# A nanobody against an actinomycete ArsR family regulator

The surface this nanobody covers on its target, a DNA-binding ArsR family transcriptional regulator from Actinomycetes, is a largely hydrophobic patch of helices, edged with charged residues and flanked by a proline-rich tail.

Target: MTADRAFDALADEVRREILSVLARHGECSAGDIAAKVGRVGRTTVSSHLRVLRTSGVVAERKAGRNRYYSLDSAGPARDALTFLQELFQSSLTELKTTAETTPAEPLPKHSGKAG

Starting nanobody: QVQLVESGGGLVQAGDSLRLSCAASGRTFSRNIGGWFRQALGKEREFVAVISGSGGGTYYTDSVKGRFTISRDNAKNTVYLQMNSLKPEDTAVYYCARLDESFVLYATRPDYYNYWGQGTQVTVSS

Predicted complex (target, then binder):
């Protein structure tokens, strides 16, 4: 099987912003999230929510035509989130801020640059 | 400048326990994440367990939860893996590794670790 899906889902900056919104505001629609994140459109937010849902980080509740999203505190990502929060001794918002200095990709690209 | 040395591997029977140790020498960096990974013959190296630099946080791959316990003693610069109720599928070379906490989001990804031990064989006979 692949590496831990929860850690992979958290490696994306936009996905971390979505999680900060959910942690701060609770359950939100994709439209609510897009409005609060502000820098990406609703289609992009929906794509990230699909990744977050399949990784077990976010739960989806369907109410008629509407879909609502929340942090899945009882889901398979709970242990990963707890571990990450212990390292930062803070909320998902603090994790977002600190992780933004961490590259989204693996260590340096193919060729080393001279100097 | 950190050298990691694993010990404690061996041949055991299913149901037995083993305790692996990973001693760090050279310059210490107590704010590192300690990790254990394993590689079975013909397979990719896979995540087993990680522990925060303080020792307060741990995380395990699903197949070892409840059976394996990672711990650390920062005074000895040593990370441990207590392996209980061993199964034949736990047979692998076990590698310890260390990761700077700034890369914590990649703690389960072996390709992000820069400091590795040479590995210790664990063989569990059925």
């Amino acid at each position: 099987m692949t590496a831990d899906r929860a850690f992979d889902a958290l490696a994306d900056e936009v996905r971390r912003e979505i999680l900060s919104v959910l942690a701060r505001h609770g359950e939100c629609s994709a439209g609510d999230i897009a409005a609060k994140v502000g820098r990406v459109g609703r289609t992009t937010v929906s794509s990230h929510l699909r990744v977050l849902r399949t990784s077990g980080v976010v739960a989806e509740r369907k109410a008629g035509r509407n879909r609502y999203y929340s942090l899945d505190s009882a889901g398979p990502a709970r242990d990963a989130l707890t571990f990450l929060q212990e390292l930062f001794q803070s909320s998902l918002t603090e994790l977002k801020t600190t992780a933004e200095t961490t590259p989204a990709e693996p260590l340096p690209k193919h060729s080393g640059k001279a100097g | 400048q950190v050298q990691l040395v694993e010990s404690g591997g061996g041949l055991v029977q299913a149901g037995d326990s083993l305790r692996l140790s990973c001693a760090a020498s050279g310059r210490t960096f107590s704010r590192n994440i300690g990790g254990w990974f394993r590689q079975a013959l013909g397979k990719e190296r896979e995540f087993v367990a990680v522990i925060s630099g303080s020792g307060g946080g741990t995380y395990y791959t699903d197949s070892v939860k409840g059976r394996f316990t990672i711990s650390r003693d920062n005074a000895k610069n040593t990370v441990y893996l207590q392996m209980n109720s061993l199964k034949p599928e736990d047979t692998a070379v076990y590698y310890c590794a260390r990761l700077d906490e700034s890369f914590v989001l990649y703690a389960t990804r072996p390709d992000y670790y820069n400091y590795w031990g040479q590995g210790t064989q664990v063989t569990v006979s059925s």

Numbering is sequential along each chain. All structures and binding outcomes here come from computation, and none from experiment.

At the start, the binder's CDR2 and CDR3 loops share the target's F7, F83, L84 and L87, while CDR3 also follows the tail from T102 to L107. Binder K65 and R109 form salt bridges with target D79 and D8, respectively. Each candidate is built on the baseline, the best design so far, and compared with it.

## 1. V50L/G56L/G57Q/Y112D

This candidate underperforms in silico and has no reliable pose. In the baseline, binder V50 rests on target F83, both CDR2 glycines graze E86, and binder Y112 lies against P106 in the tail. Larger side chains may crowd the helix, or aspartate may suit the proline poorly, but the effects cannot be separated.

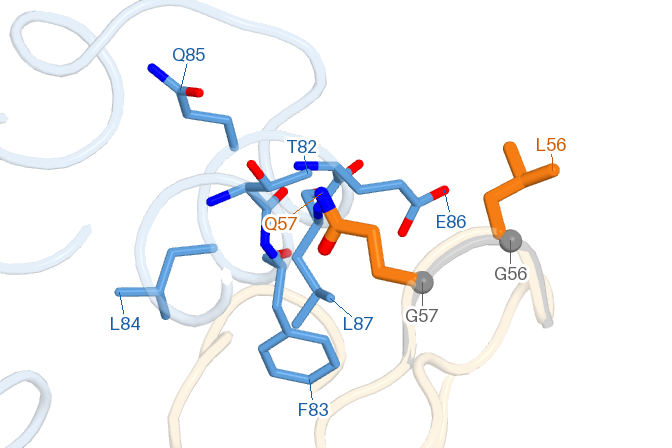
G57Q/G56L laid onto the baseline pose near target F83, E86 and L87, with old side chains gray, new ones orange and target residues blue. Throughout, dashed lines are the polar contacts of just the one model drawn; the discussion ignores those that don't recur across predictions.

## 2. S52N/T108A/R109Y

The calculation disfavors this set and cannot place it with confidence. Each substitution alters an existing contact: binder S52 with target L87, T108 with F7, and R109 with D8. Alanine offers the F7 ring less surface, and tyrosine cannot form a salt bridge, so either could contribute.

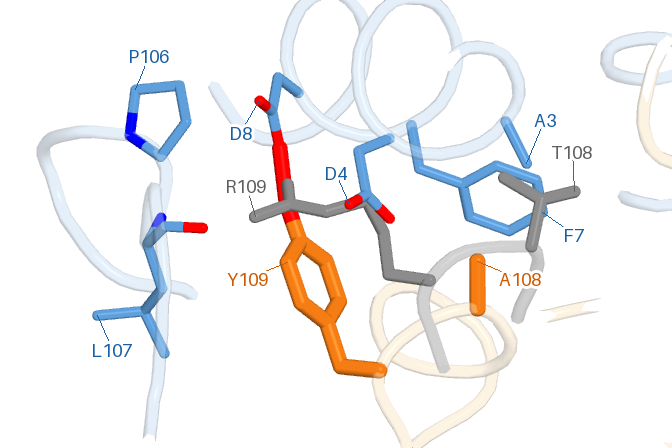
R109Y/T108A beside target D4, F7 and D8.

## 3. F103D/N114I

The pair is predicted to be harmless, though no better, so the baseline stays. In CDR3, aspartate gives up the phenylalanine's contacts with target T102 and L107, while I114 only brushes P108 and K109. The pose shifts, binder Y112 leaves target P106, and binder R31 finds target E94, which may offset the losses.

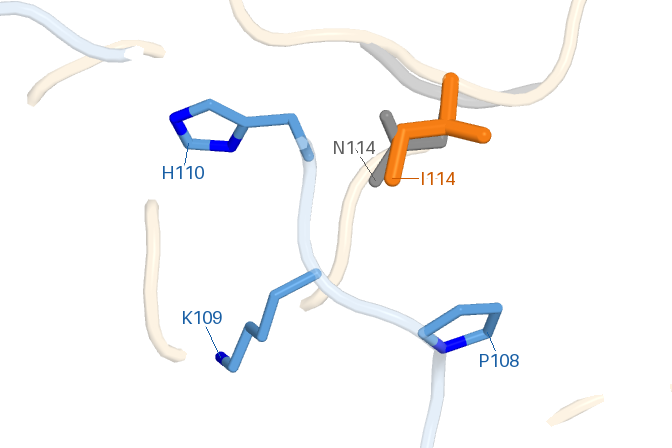
N114I near target P108, K109 and H110, with the old binder laid onto the new pose.

## 4. L105F/T108V

This candidate outperforms the baseline in silico and replaces it. Binder L105 touched target R16 and L84; in a shifted pose, phenylalanine keeps both and adds L10 and F88. V108 stays on target F7, with a methyl group in place of threonine's hydroxyl. The larger ring plausibly fills a hydrophobic recess better, although the two substitutions share the credit.

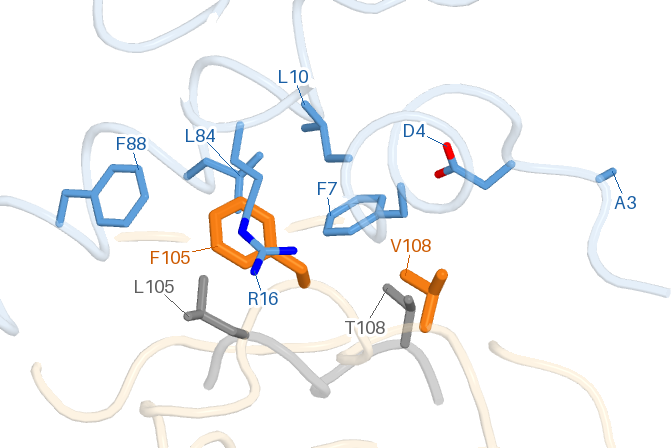
L105F/T108V among target F7, L10, R16, L84 and F88.

## 5. V50D/L99A

These substitutions rank far lower, and no dependable pose emerges. Binder V50 sits against target F83, where burying a carboxylate would probably be costly. Binder L99 has no lasting target contact, but trimming it could disturb the base of CDR3.

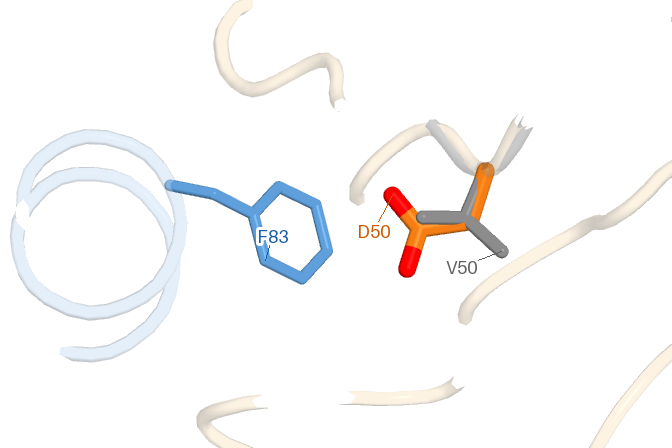
V50D laid onto the baseline pose beside target F83.

## 6. S52D/L99N/F105Y/Y106F

This combination is predicted to be very harmful and leaves the pose unresolved. On the baseline geometry, S52D would put a charge beside target L87, and F105Y would push a hydroxyl toward L10, L84 and F88. Both seem poor matches for nonpolar surroundings. The binder also acquires a polar residue at position 99 and loses the hydroxyl of Y106, now resting on target A11, so the cause is uncertain.

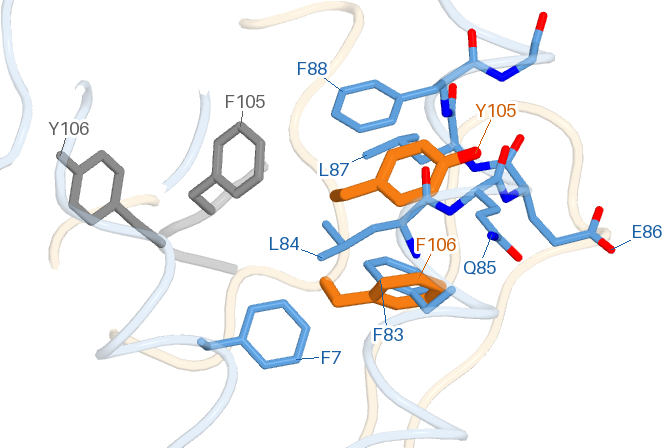
F105Y/Y106F laid onto the baseline pose near target F7, L84, L87 and F88.

## 7. R31S/S102F/V108T

The candidate is inferior by the score. Binder F102 does gain contacts, lying along target T101 to P103 and making a backbone hydrogen bond to T102. However, the pose shifts and binder V104 comes off target L84, so the tail may be gained at the expense of the helices. Binder T108 still meets F7, and position 31 in CDR1 makes no persistent contact with either side chain.

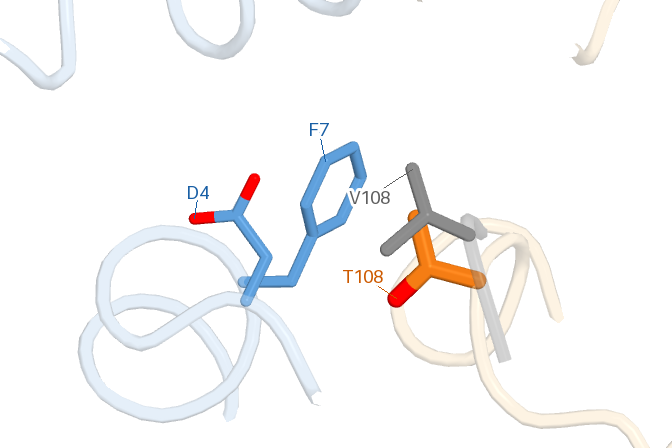
V108T next to target D4 and F7.

## 8. G57A/F103Y/A107V

The calculation favors this set, which becomes the baseline. All three binder positions previously only skimmed the target. With the pose adjusted, A57 meets target F83 and E86, Y103 lies against P103 and L107, and V107 touches both F7 and F83. Modest additions of bulk appear to close gaps, with the branched valine well suited to the two aromatic rings.

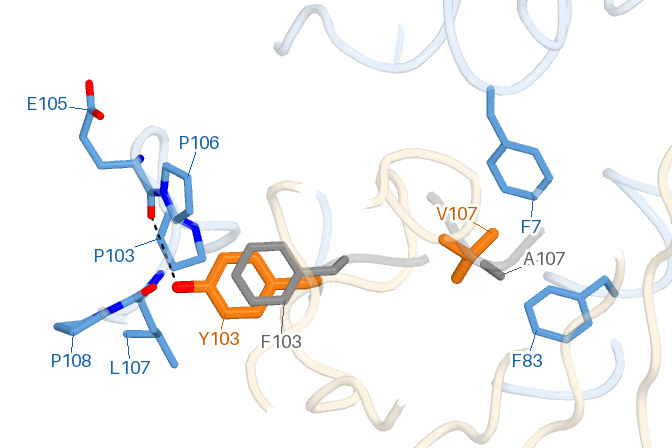
F103Y/A107V with target F7, F83 and the tail from P103 to P108.

## 9. T58I/Y106L/N114F/Y115K

This candidate ranks lower. As the pose moves, CDR3 lets go in several places: binder position 106 loses target A11 and T102, position 114 loses L107, and position 115 loses H110. Binder I58 hardly reaches target F83, just like the threonine before it. Lost contact with the tail is a likely explanation.

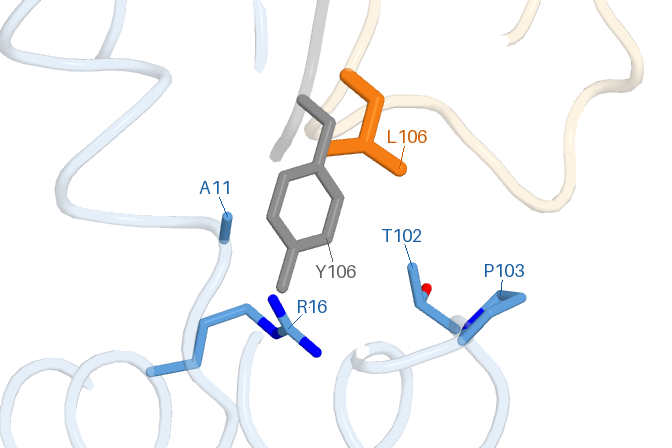
Y106L near target A11, R16, T102 and P103.

## 10. Y106H/R109G

The pair underperforms in silico. Binder Y106 spanned target A11 and T102, whereas the smaller histidine touches only P103, suggesting that tyrosine's reach helps link helix and tail. Binder R109 has only a faint contact with target D8 by now, so glycine removes little directly, though it may loosen the loop.

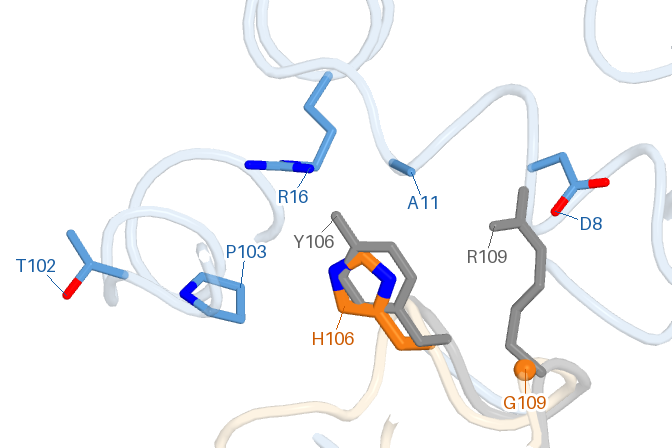
Y106H/R109G near target D8, A11, T102 and P103.

## 11. N32D/V108T/D111E

The ranking is essentially unchanged, and the baseline is kept. Binder T108 covers target D4 and F7 as valine did, suggesting that either small, branched residue fits. Binder D32 stays clear of the target, while E111 makes a backbone hydrogen bond to target K109. Contacts also appear elsewhere, including binder D100 with target L107, but bring no net predicted benefit.

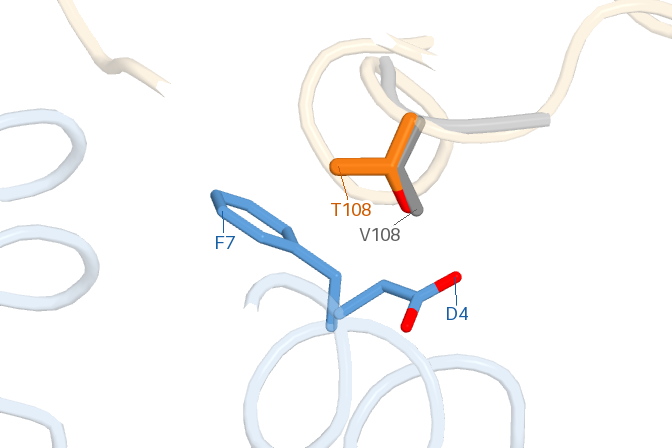
V108T beside target D4 and F7.

## 12. A57G/E101M/S102R/N114D

This set is superior by the score and is carried forward. Binder M101 replaces a charged side chain on target L87 with a flexible, nonpolar one, a more natural partner for leucine. R102 keeps the backbone hydrogen bond to target T102 and adds contact with L107, while D114 trades L107 for a main-chain hydrogen bond with H110.

Elsewhere, binder I33 reaches target L87, D100 meets L107, and Y103 extends to E105. Returning to G57 lightens the contact with target F83 and E86, so the alanine appears dispensable in this setting.

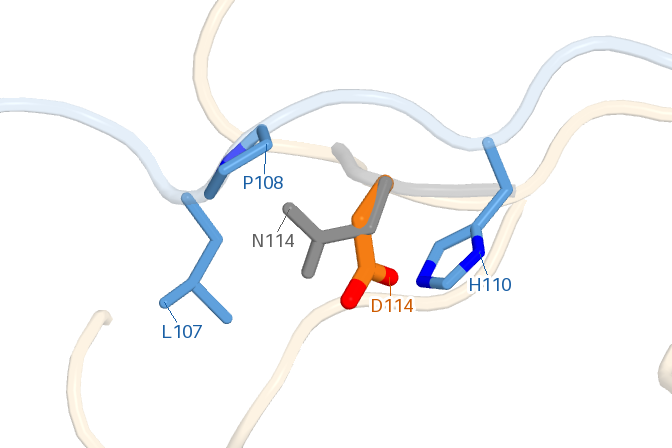
N114D alongside target L107, P108 and H110.

## 13. S54Y/Y59R/V104I/D111Y

The calculation strongly disfavors this candidate and finds no convincing pose. Y59R is a natural suspect, because the binder's tyrosine covers target F7, D79, A80 and F83 and hydrogen-bonds to the A3 backbone. Arginine might pair with D79 but would replace that ring poorly. Added bulk at binder V104, against target L87 and F88, could also matter, as could the new tyrosines at peripheral positions 54 and 111.

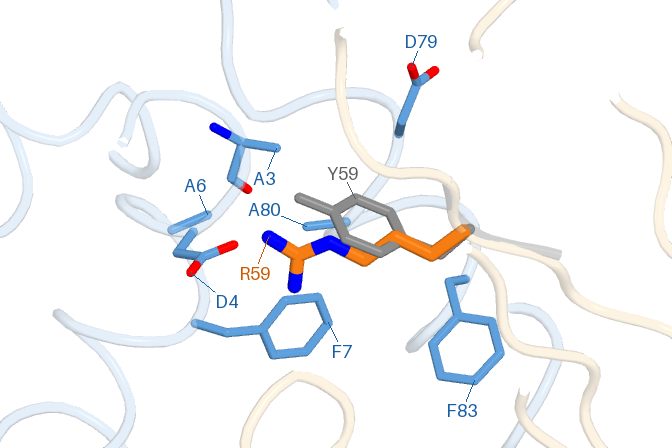
Y59R laid onto the baseline pose among target A3, F7, D79, A80 and F83.

## 14. S52N/S54L/D100L/V108H

These substitutions are predicted to be harmful. Binder H108 keeps target D4 and F7 and adds a hydrogen bond to D8, but losses elsewhere probably outweigh it. Binder N52 touches F83 instead of L87, and I33 also leaves L87. Along the tail, binder L100 and R102 are off L107, and Y103 loses P106. Binder L54 finds no steady partner.

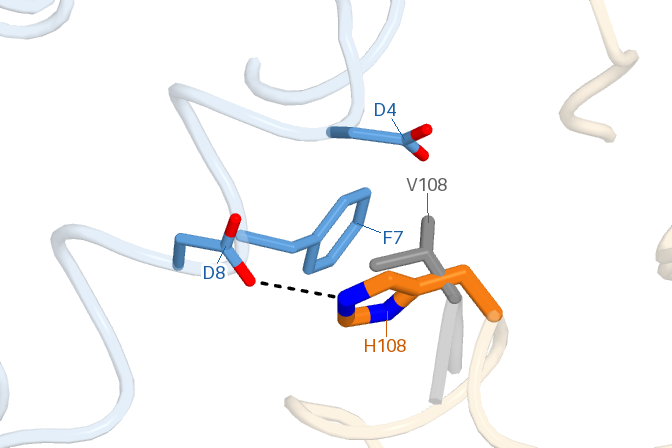
V108H beside target D4, F7 and D8.

## 15. M101E/F105L

This double reversion ranks far lower and has no trustworthy pose. It returns a charge to the position facing target L87 and removes the binder's F105 ring, which now lies among target L10, R16, L19, L84, T98 and A99. The starting design accommodated both original residues, so the remodelled interface may have come to depend on one or both replacements.

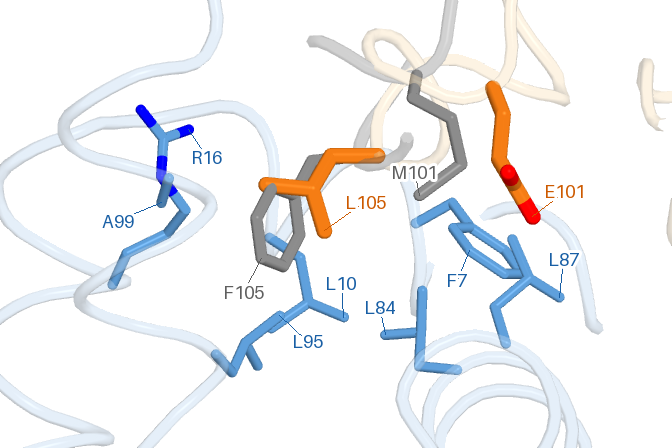
F105L/M101E near target L10, R16, L84, L87 and A99.

## The resulting design

Candidate 12 is the best overall. It carries E101M/S102R/F103Y/L105F/A107V/T108V/N114D, all in CDR3, and ranks far higher than the start, with moderate confidence in its predicted interface.

Final nanobody: QVQLVESGGGLVQAGDSLRLSCAASGRTFSRNIGGWFRQALGKEREFVAVISGSGGGTYYTDSVKGRFTISRDNAKNTVYLQMNSLKPEDTAVYYCARLDMRYVFYVVRPDYYDYWGQGTQVTVSS

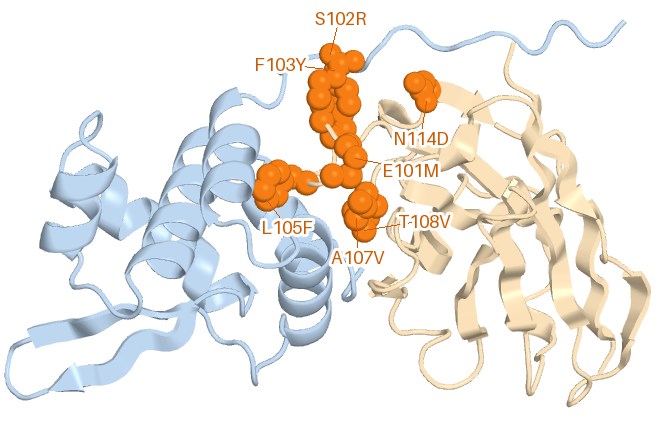
The final complex, with the target pale blue, the binder pale orange and side chains that differ from the start as orange spheres.

## What this target wants

The predictions favor nonpolar coverage of the target's helices. That means a phenylalanine at binder position 105 reaching L10, L19 and L84, M101 and V104 on L87, and V50 and V107 on F83. Binder Y59 spans F7 and F83, while position 108 accepts valine or threonine against F7.

Along the tail, the favored design combines aromatic packing with hydrogen bonds, many involving the backbone. Binder Y103 lies on the proline-rich stretch, Y106 links T102 to A11 and R16, R102 meets T102 and L107, and residues 111 and 113 to 115 hold K109 and H110.

The calculations argue against charge facing target F83 or L87, against changing binder F105, Y59 or Y106, and against gaining a peripheral contact while giving up hydrophobic ones. Because every candidate combines substitutions, these preferences remain inferences about individual positions.